Student: The target is a nucleotidyltransferase domain-containing protein from Bacillota.

Target sequence: MNAQTNEIPQQYREDIDKALRILKAEGCTEVYLFGSLAEGRFNEGSDIDLAVKGCPKGKYYKIFGKLLMELNHSVDLIDLDRKNDFVRYIEQEGALLYVQ

Starting minibinder sequence: MEEERERLKRIARAIIRILAEIGRKDEEMQRKLRELEEMAENAGDDDEALKEVAMELAEMADKFPDENEELYRLLYEFFEAYRRLR

Computed backbone of the complex, before any changes:
């Protein structure tokens, strides 16, 4: 995790570190945060909003399920390689925070 | 705990029904879905068996590139509910 993520509360940082290990082990090359954690506006119960690039095709639900089961917080997972309208919005207007 | 396991089984059955319709002309997929349904129904208190069923269903869902909101919702609900069991 880089210096920009050090402002995130420790319980979230622990989950983010675990998510990174899972995502890298599954073959994803780039991991980003977005949403409230990326913007520094978090509260108790905030989801961890993750965006990824370079993941092997055909593994989205498998990876999503692993994250949901192993992390202590609820997770959203967005595949930036799908290039749908929501991905375009996030890349243009969302504050993507590169994590690794 | 028994109520949560029955909820997990109901979610798994719902996912299986959707996948069975998607793959209605795929005999191998139909056979595998029947096996997974039996595994879920016979799991008892074996939570690892329920997890294995869900991961296999997720892998099947990953074979279909079209977005399916209902599959997303059901898989999300399953894994969230499973997390509460541990």

Tutor: All the structures and effects here are model predictions, and none has been tested experimentally.

Student: After L to W at position 75, does the binder hold the target more or less avidly?

Tutor: Much less avidly, the model suggests. Binder L75, in helix 4, rests against target Y61. Tryptophan keeps that contact and adds a hydrogen bond to the Y61 backbone, but binder E67 loses its salt bridge to target R82, and binder E80 and R83 lose contacts with target L68. The large ring probably unsettles the surrounding fit. The starting design remains the reference, our best so far.

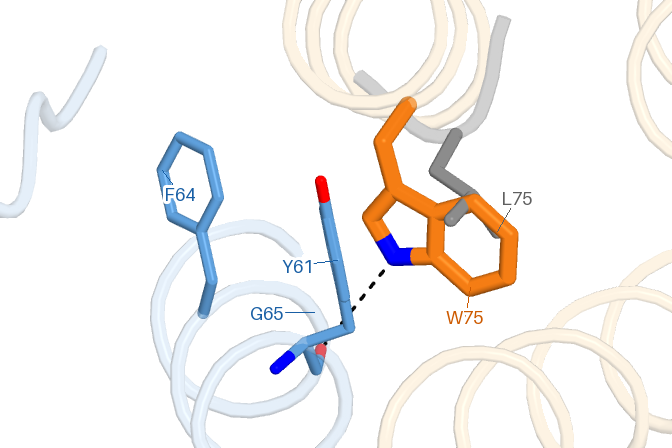
L to W at position 75 beside target Y61, F64 and G65, with the old side chain gray, the new one orange and target residues blue. Each close-up shows one of several predicted models, with close polar atoms joined by dashes; the discussion ignores those that don't recur across predictions.

Student: How would binding shift with A to I at position 58?

Tutor: It would likely weaken sharply. Binder A58, in helix 3, also touches target Y61. Isoleucine reaches target K62 as well, but binder K51, M55 and D62 lose contact with target M69, K62 and Y60, respectively. A branched side chain may keep this helix from settling close.

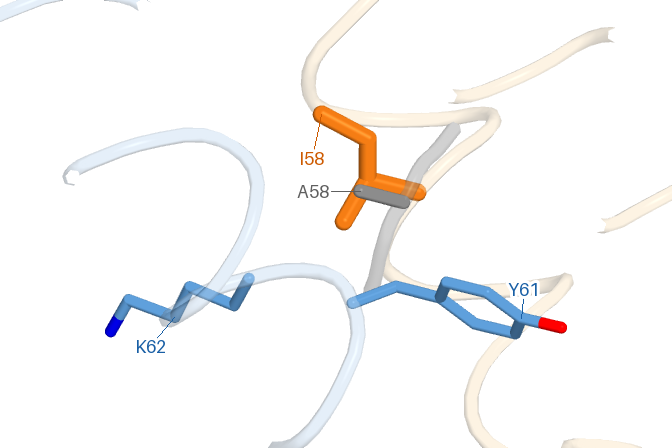
A to I at position 58, with target Y61 and K62.

Student: How does Y to W at position 82 alter the interaction?

Tutor: It is predicted to enhance it. Both rings lie against target M69 from the end of binder helix 4, and the broader tryptophan may cover that hydrophobic side chain better. The backbone of binder N68 gains a hydrogen bond to target Y61, although binder E67's salt bridge drops out. W82 joins the reference.

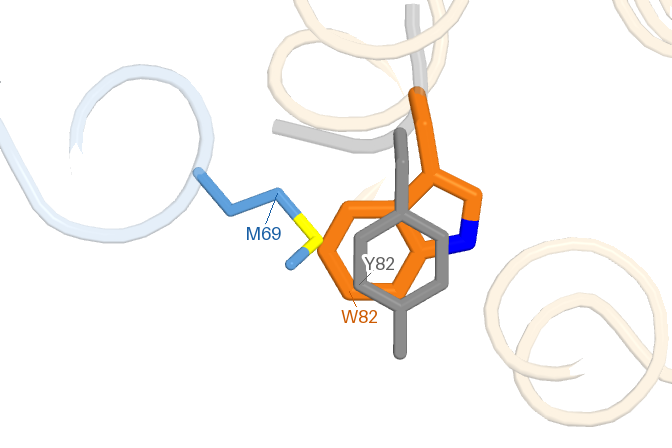
Y to W at position 82, with target M69.

Student: Take A to M at position 61, D to E at 62, L to E at 75 and Y to F at 76 together. Do they favour or disfavour binding?

Tutor: They strongly disfavour predicted binding, and no reliable bound arrangement emerges. In the reference, binder A61 and L75 touch target Y61, binder D62 hydrogen-bonds to the target backbone from Y60 to K62, and binder Y76 meets target F64 and L68. A charge at 75 or a longer acid at 62 could be costly, but this trial cannot separate the causes.

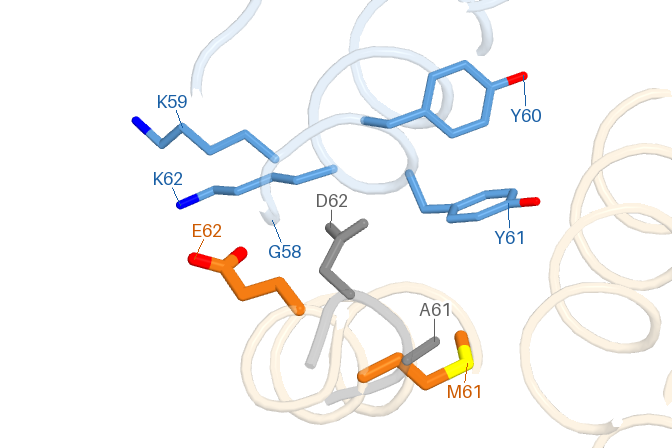
D to E at position 62 and A to M at 61, with target G58 through K62.

Student: Does Y to K at position 72 strengthen or weaken the complex?

Tutor: Neither, by prediction. Binder Y72, in helix 4, lies against target Y60, Y61 and F64 and hydrogen-bonds to target D76. Lysine gives up Y61 but keeps the other rings, forms a salt bridge with D76, and hydrogen-bonds to target Y60 and the L77 backbone. These polar gains may offset the lost ring. The reference keeps tyrosine.

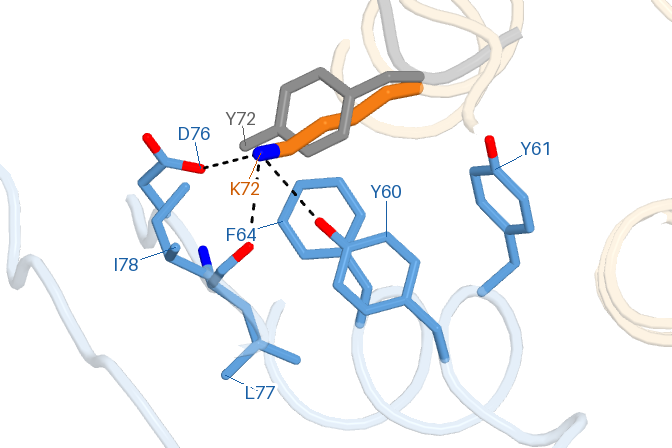
Y to K at position 72, with target Y60, Y61, F64, D76 and L77.

Student: After D to G at position 62, is binding more or less avid?

Tutor: Less avid, the model indicates. From helix 3, binder D62 accepts backbone hydrogen bonds from target Y60, Y61 and K62. Backbone NH groups at the start of a helix, as here, make good partners for a carboxylate. Glycine loses those bonds and only grazes target G58 and Y61, which probably explains the decline.

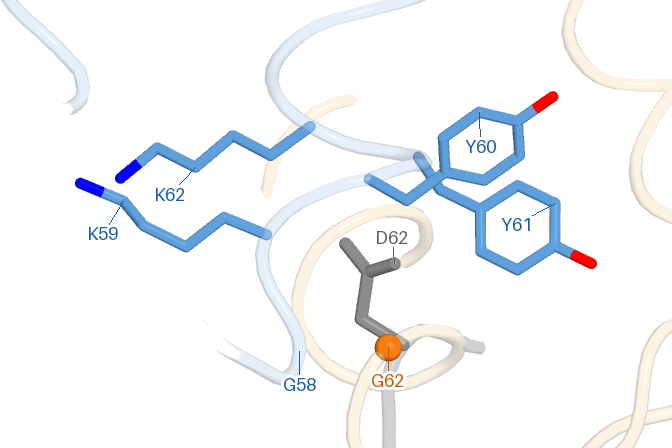
D to G at position 62, with target G58 through K62.

Student: How would binding shift with R to K at position 83?

Tutor: It would probably strengthen. Near the end of helix 4, binder R83 touches target M69 and hydrogen-bonds to the backbone of target L68 and N72. Lysine bonds to the backbone of L68 and L71 instead, and lies along both L68 and M69. Its compact charged tip may better suit the carbonyls exposed where this target helix ends. K83 is carried forward.

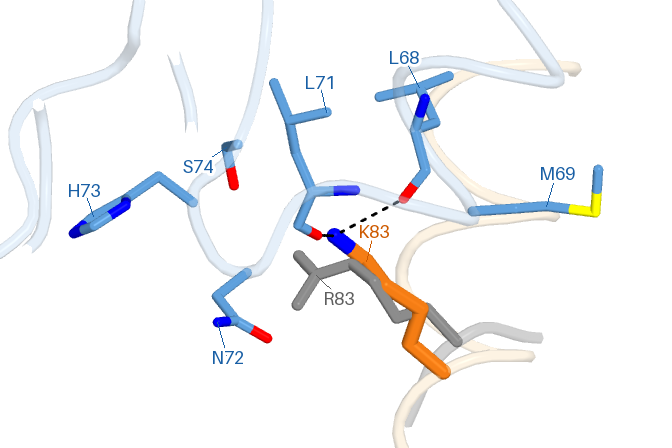
R to K at position 83, with target L68, M69, L71 and N72.

Student: What does D to W at position 62 do to the interaction?

Tutor: It is expected to diminish it greatly, and the model finds no convincing pose. Tryptophan cannot replace aspartate's hydrogen bonds to the target backbone from Y60 to K62. It fares worse than glycine, so its bulk probably adds a further penalty.

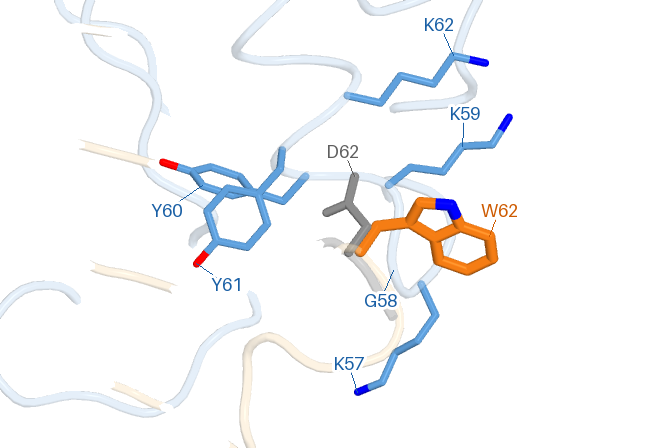
D to W at position 62, with target K57 through K62.

Student: Does E to F at position 67 favour or disfavour binding?

Tutor: Neither, in the prediction. In this reference, binder E67, in the loop before helix 4, again forms a salt bridge with target R82, and it hydrogen-bonds to target N84. Phenylalanine trades those bonds for ring contact with target Y60 and R82, apparently an even exchange. The reference keeps glutamate.

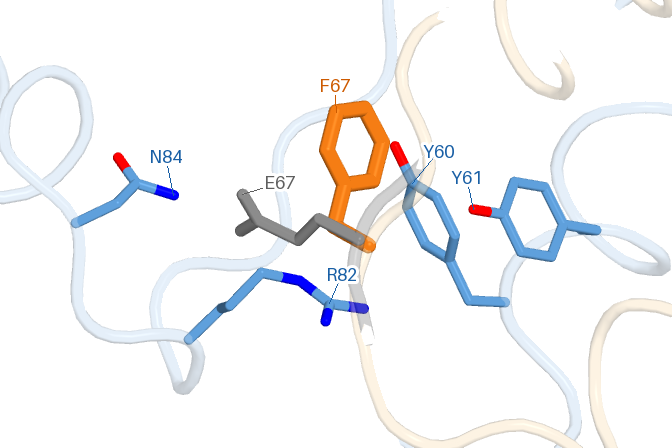
E to F at position 67, with target Y60, R82 and N84.

Student: Does A to M at position 61, on its own, strengthen or weaken the complex?

Tutor: Predicted binding stays about level. Either side chain touches target Y61 from binder helix 3, so the extra length finds no new partner. Alanine stays. This substitution alone seems unlikely to explain the earlier combined trial.

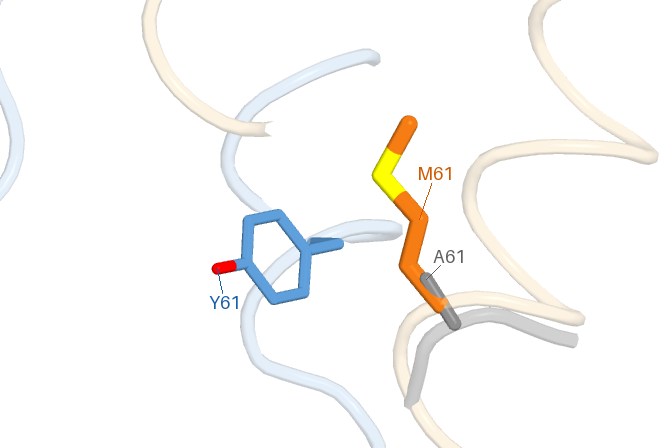
A to M at position 61, with target Y61.

Student: After Y to F at position 72, does the binder bind more or less avidly?

Tutor: Less avidly, it appears from the model. Phenylalanine contacts target Y60, Y61 and F64, but lacks the hydroxyl that bonds binder Y72 to target D76 and the L77 backbone. Since lysine was tolerated, a hydrogen-bond donor seems to matter more here than a ring.

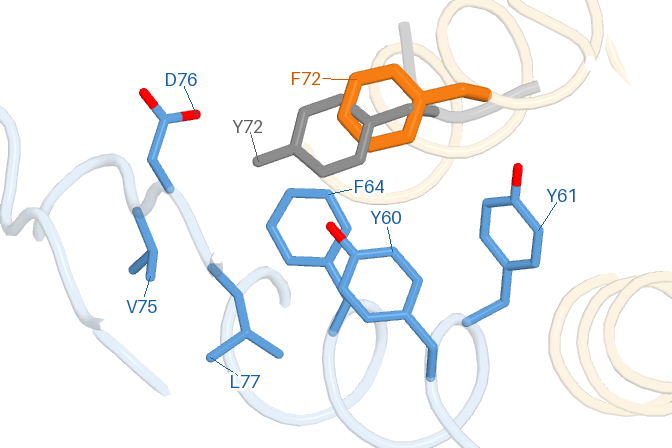
Y to F at position 72, with target Y60, F64, D76 and L77.

Student: How would binding shift with Y to L at position 76?

Tutor: It would likely weaken a great deal. Binder Y76, in helix 4, covers target F64 and L68 and hydrogen-bonds to target S74. Leucine keeps the hydrophobic partners but no longer reaches S74, and binder Y72 loses its bond to the target L77 backbone. Tyrosine's reach, flat ring and hydroxyl may all contribute.

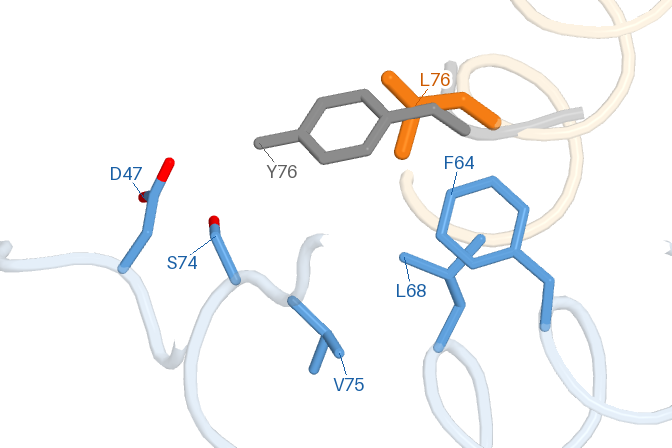
Y to L at position 76, with target F64, L68 and S74.

Student: How is the interaction altered by A to Q at position 58, L to E at 71, Y to H at 76 and F to I at 79?

Tutor: The prediction is a severe loss, with no dependable placement on the target. In the reference, binder A58 and L71 touch target Y61, binder Y76 covers target F64 and L68, and binder F79 spans target G65, L68 and M69. Making this hydrophobic face more polar while shrinking its rings plausibly hurts, but no single substitution can be blamed.

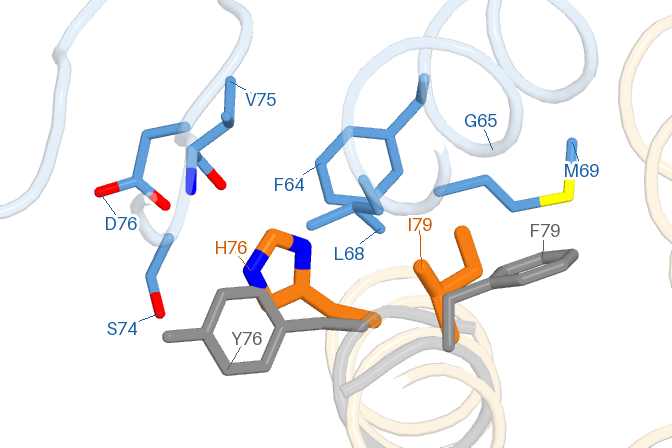
Y to H at position 76 and F to I at 79, laid onto the earlier design's pose, with target F64, G65, L68, M69 and S74.

Student: Does L to K at position 75 favour or disfavour binding?

Tutor: It heavily disfavours computed binding, leaving the pose unresolved. Lysine brings a charge to where leucine met target Y61. Taken with tryptophan's result, this suggests a snug site for a medium-sized hydrophobic residue.

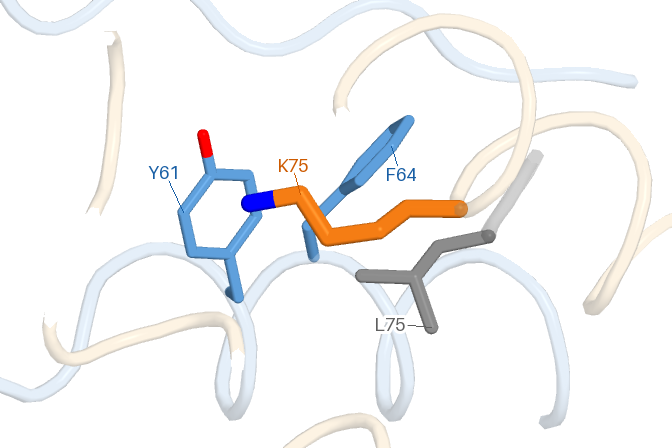
L to K at position 75, laid onto the earlier design's pose, with target Y61 and F64.

Student: Do M to I at position 29, K to A at 51, E to F at 67 and Y to K at 72 together strengthen or weaken the complex?

Tutor: They are predicted to strengthen it. Binder F67 gives up glutamate's polar bonds to lie against target Y60, Y61 and R82. Binder K72 turns the hydrogen bond to target D76 into a salt bridge, bonds to target Y60 and keeps the L77 backbone bond. Binder position 29, in helix 2, has no steady target contact before or after, and shortening 51, in helix 3, nearly removes its contact with target M69. All four enter the reference.

Student: Which deserves the credit?

Tutor: We cannot tell. F67 and K72 each changed little alone. They might cooperate around target Y60, but I29 and A51 were never tried separately.

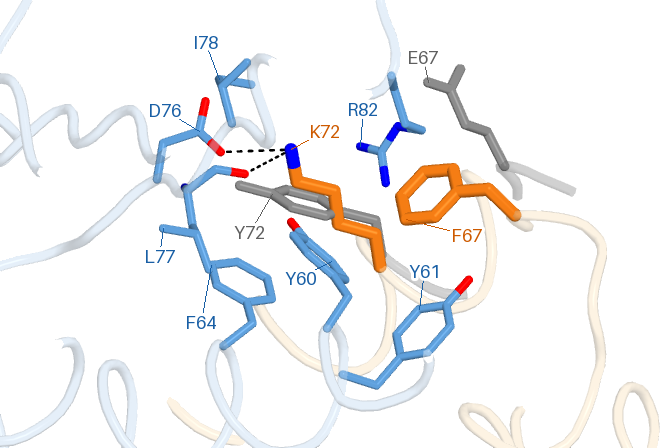
Y to K at position 72 and E to F at 67, with target Y60, Y61, D76, L77 and R82.

Student: After A to S at position 61, L to F at 71, K to Y at 72 and E to Y at 80, is binding more or less avid?

Tutor: Less avid, the model suggests. Binder S61 and F71 still touch target Y61. Binder Y72 replaces the salt bridge to target D76 with a hydrogen bond and no longer bonds to target Y60. Binder Y80, in helix 4, only brushes target S74, to which glutamate was hydrogen-bonded. The polar losses may matter, though their shares are unknown.

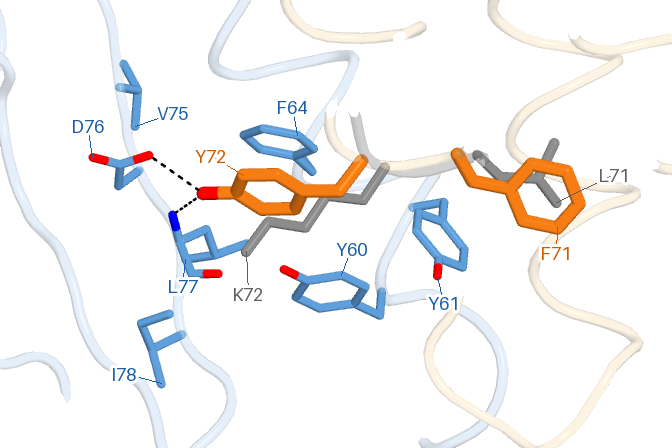
K to Y at position 72 and L to F at 71, with target Y60, Y61, F64, D76 and L77.

Student: How would binding shift with A to Y at position 61?

Tutor: It would probably hardly shift. The binder's new tyrosine touches target Y61, just as alanine did. As with methionine, there seems to be room for bulk but no reward, so alanine remains.

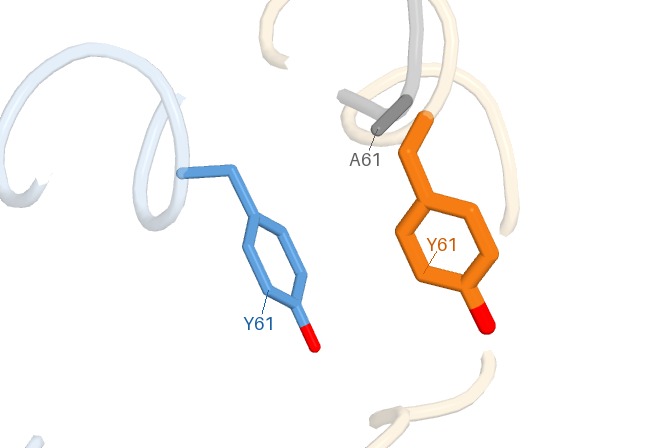
A to Y at binder position 61, with target Y61.

Student: What happens to the interaction with M to A at position 55, A to S at 58, L to Y at 71 and K to L at 83?

Tutor: It is predicted to fall off steeply, without a trustworthy pose. In the reference, binder M55 stretches from helix 3 across target K62, G65, K66 and M69, which alanine could hardly cover. Leucine cannot supply binder K83's hydrogen bonds to the backbone of target L68, L71 and H73. Binder positions 58 and 71 also become more polar beside target Y61. Any of these could contribute.

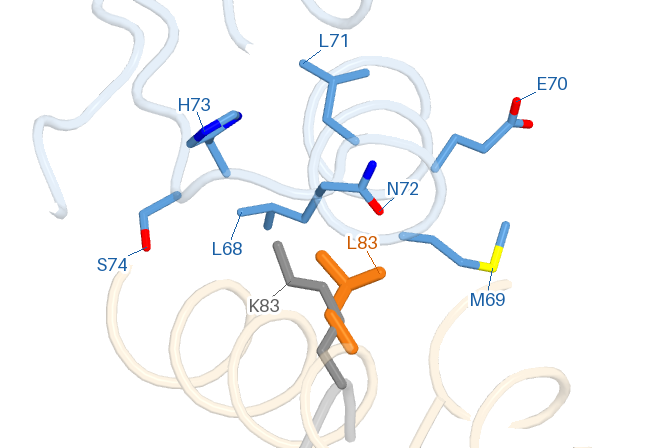
K to L at position 83, laid onto the earlier design's pose, with target L68 through S74.

Student: Which design is best overall?

Tutor: The one carrying I29, A51, F67, K72, W82 and K83. Its predicted binding is far better than the starting design's, and its modelled interface is confident.

Final sequence: MEEERERLKRIARAIIRILAEIGRKDEEIQRKLRELEEMAENAGDDDEALAEVAMELAEMADKFPDFNEELKRLLYEFFEAWKRLR

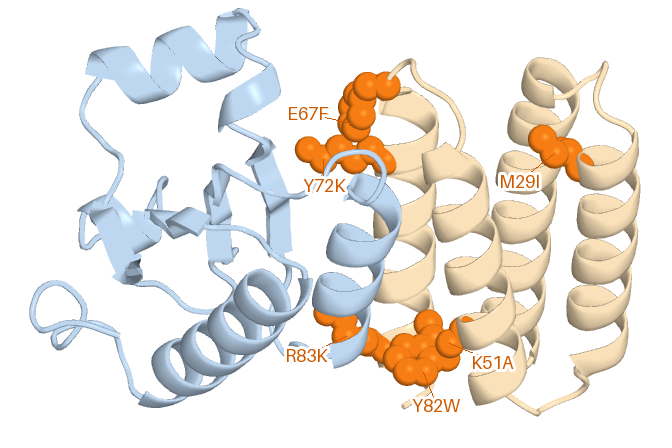
The final complex, with the target pale blue, the binder pale orange and side chains that differ from the start as orange spheres.

Student: So what does this target want from a binder?

Tutor: The predictions favour hydrophobic cover along the target helix from Y60 to M69. Binder A58 and L75 fit against target Y61, binder Y76 covers target F64 and L68, and binder W82 meets target M69. Binder M55, F67, L71 and F79 extend that cover, though their individual worth is less certain.

They also favour polar anchors: binder D62 at the start of that target helix, binder K83 at its end, and a donor, lysine or tyrosine, at binder position 72 facing target D76 and L77. Binder position 61 tolerates larger residues. The changes to avoid are isoleucine at 58, bulk or charge at 75, leucine at 76, and losing the hydrogen-bonding groups at 62 or 72.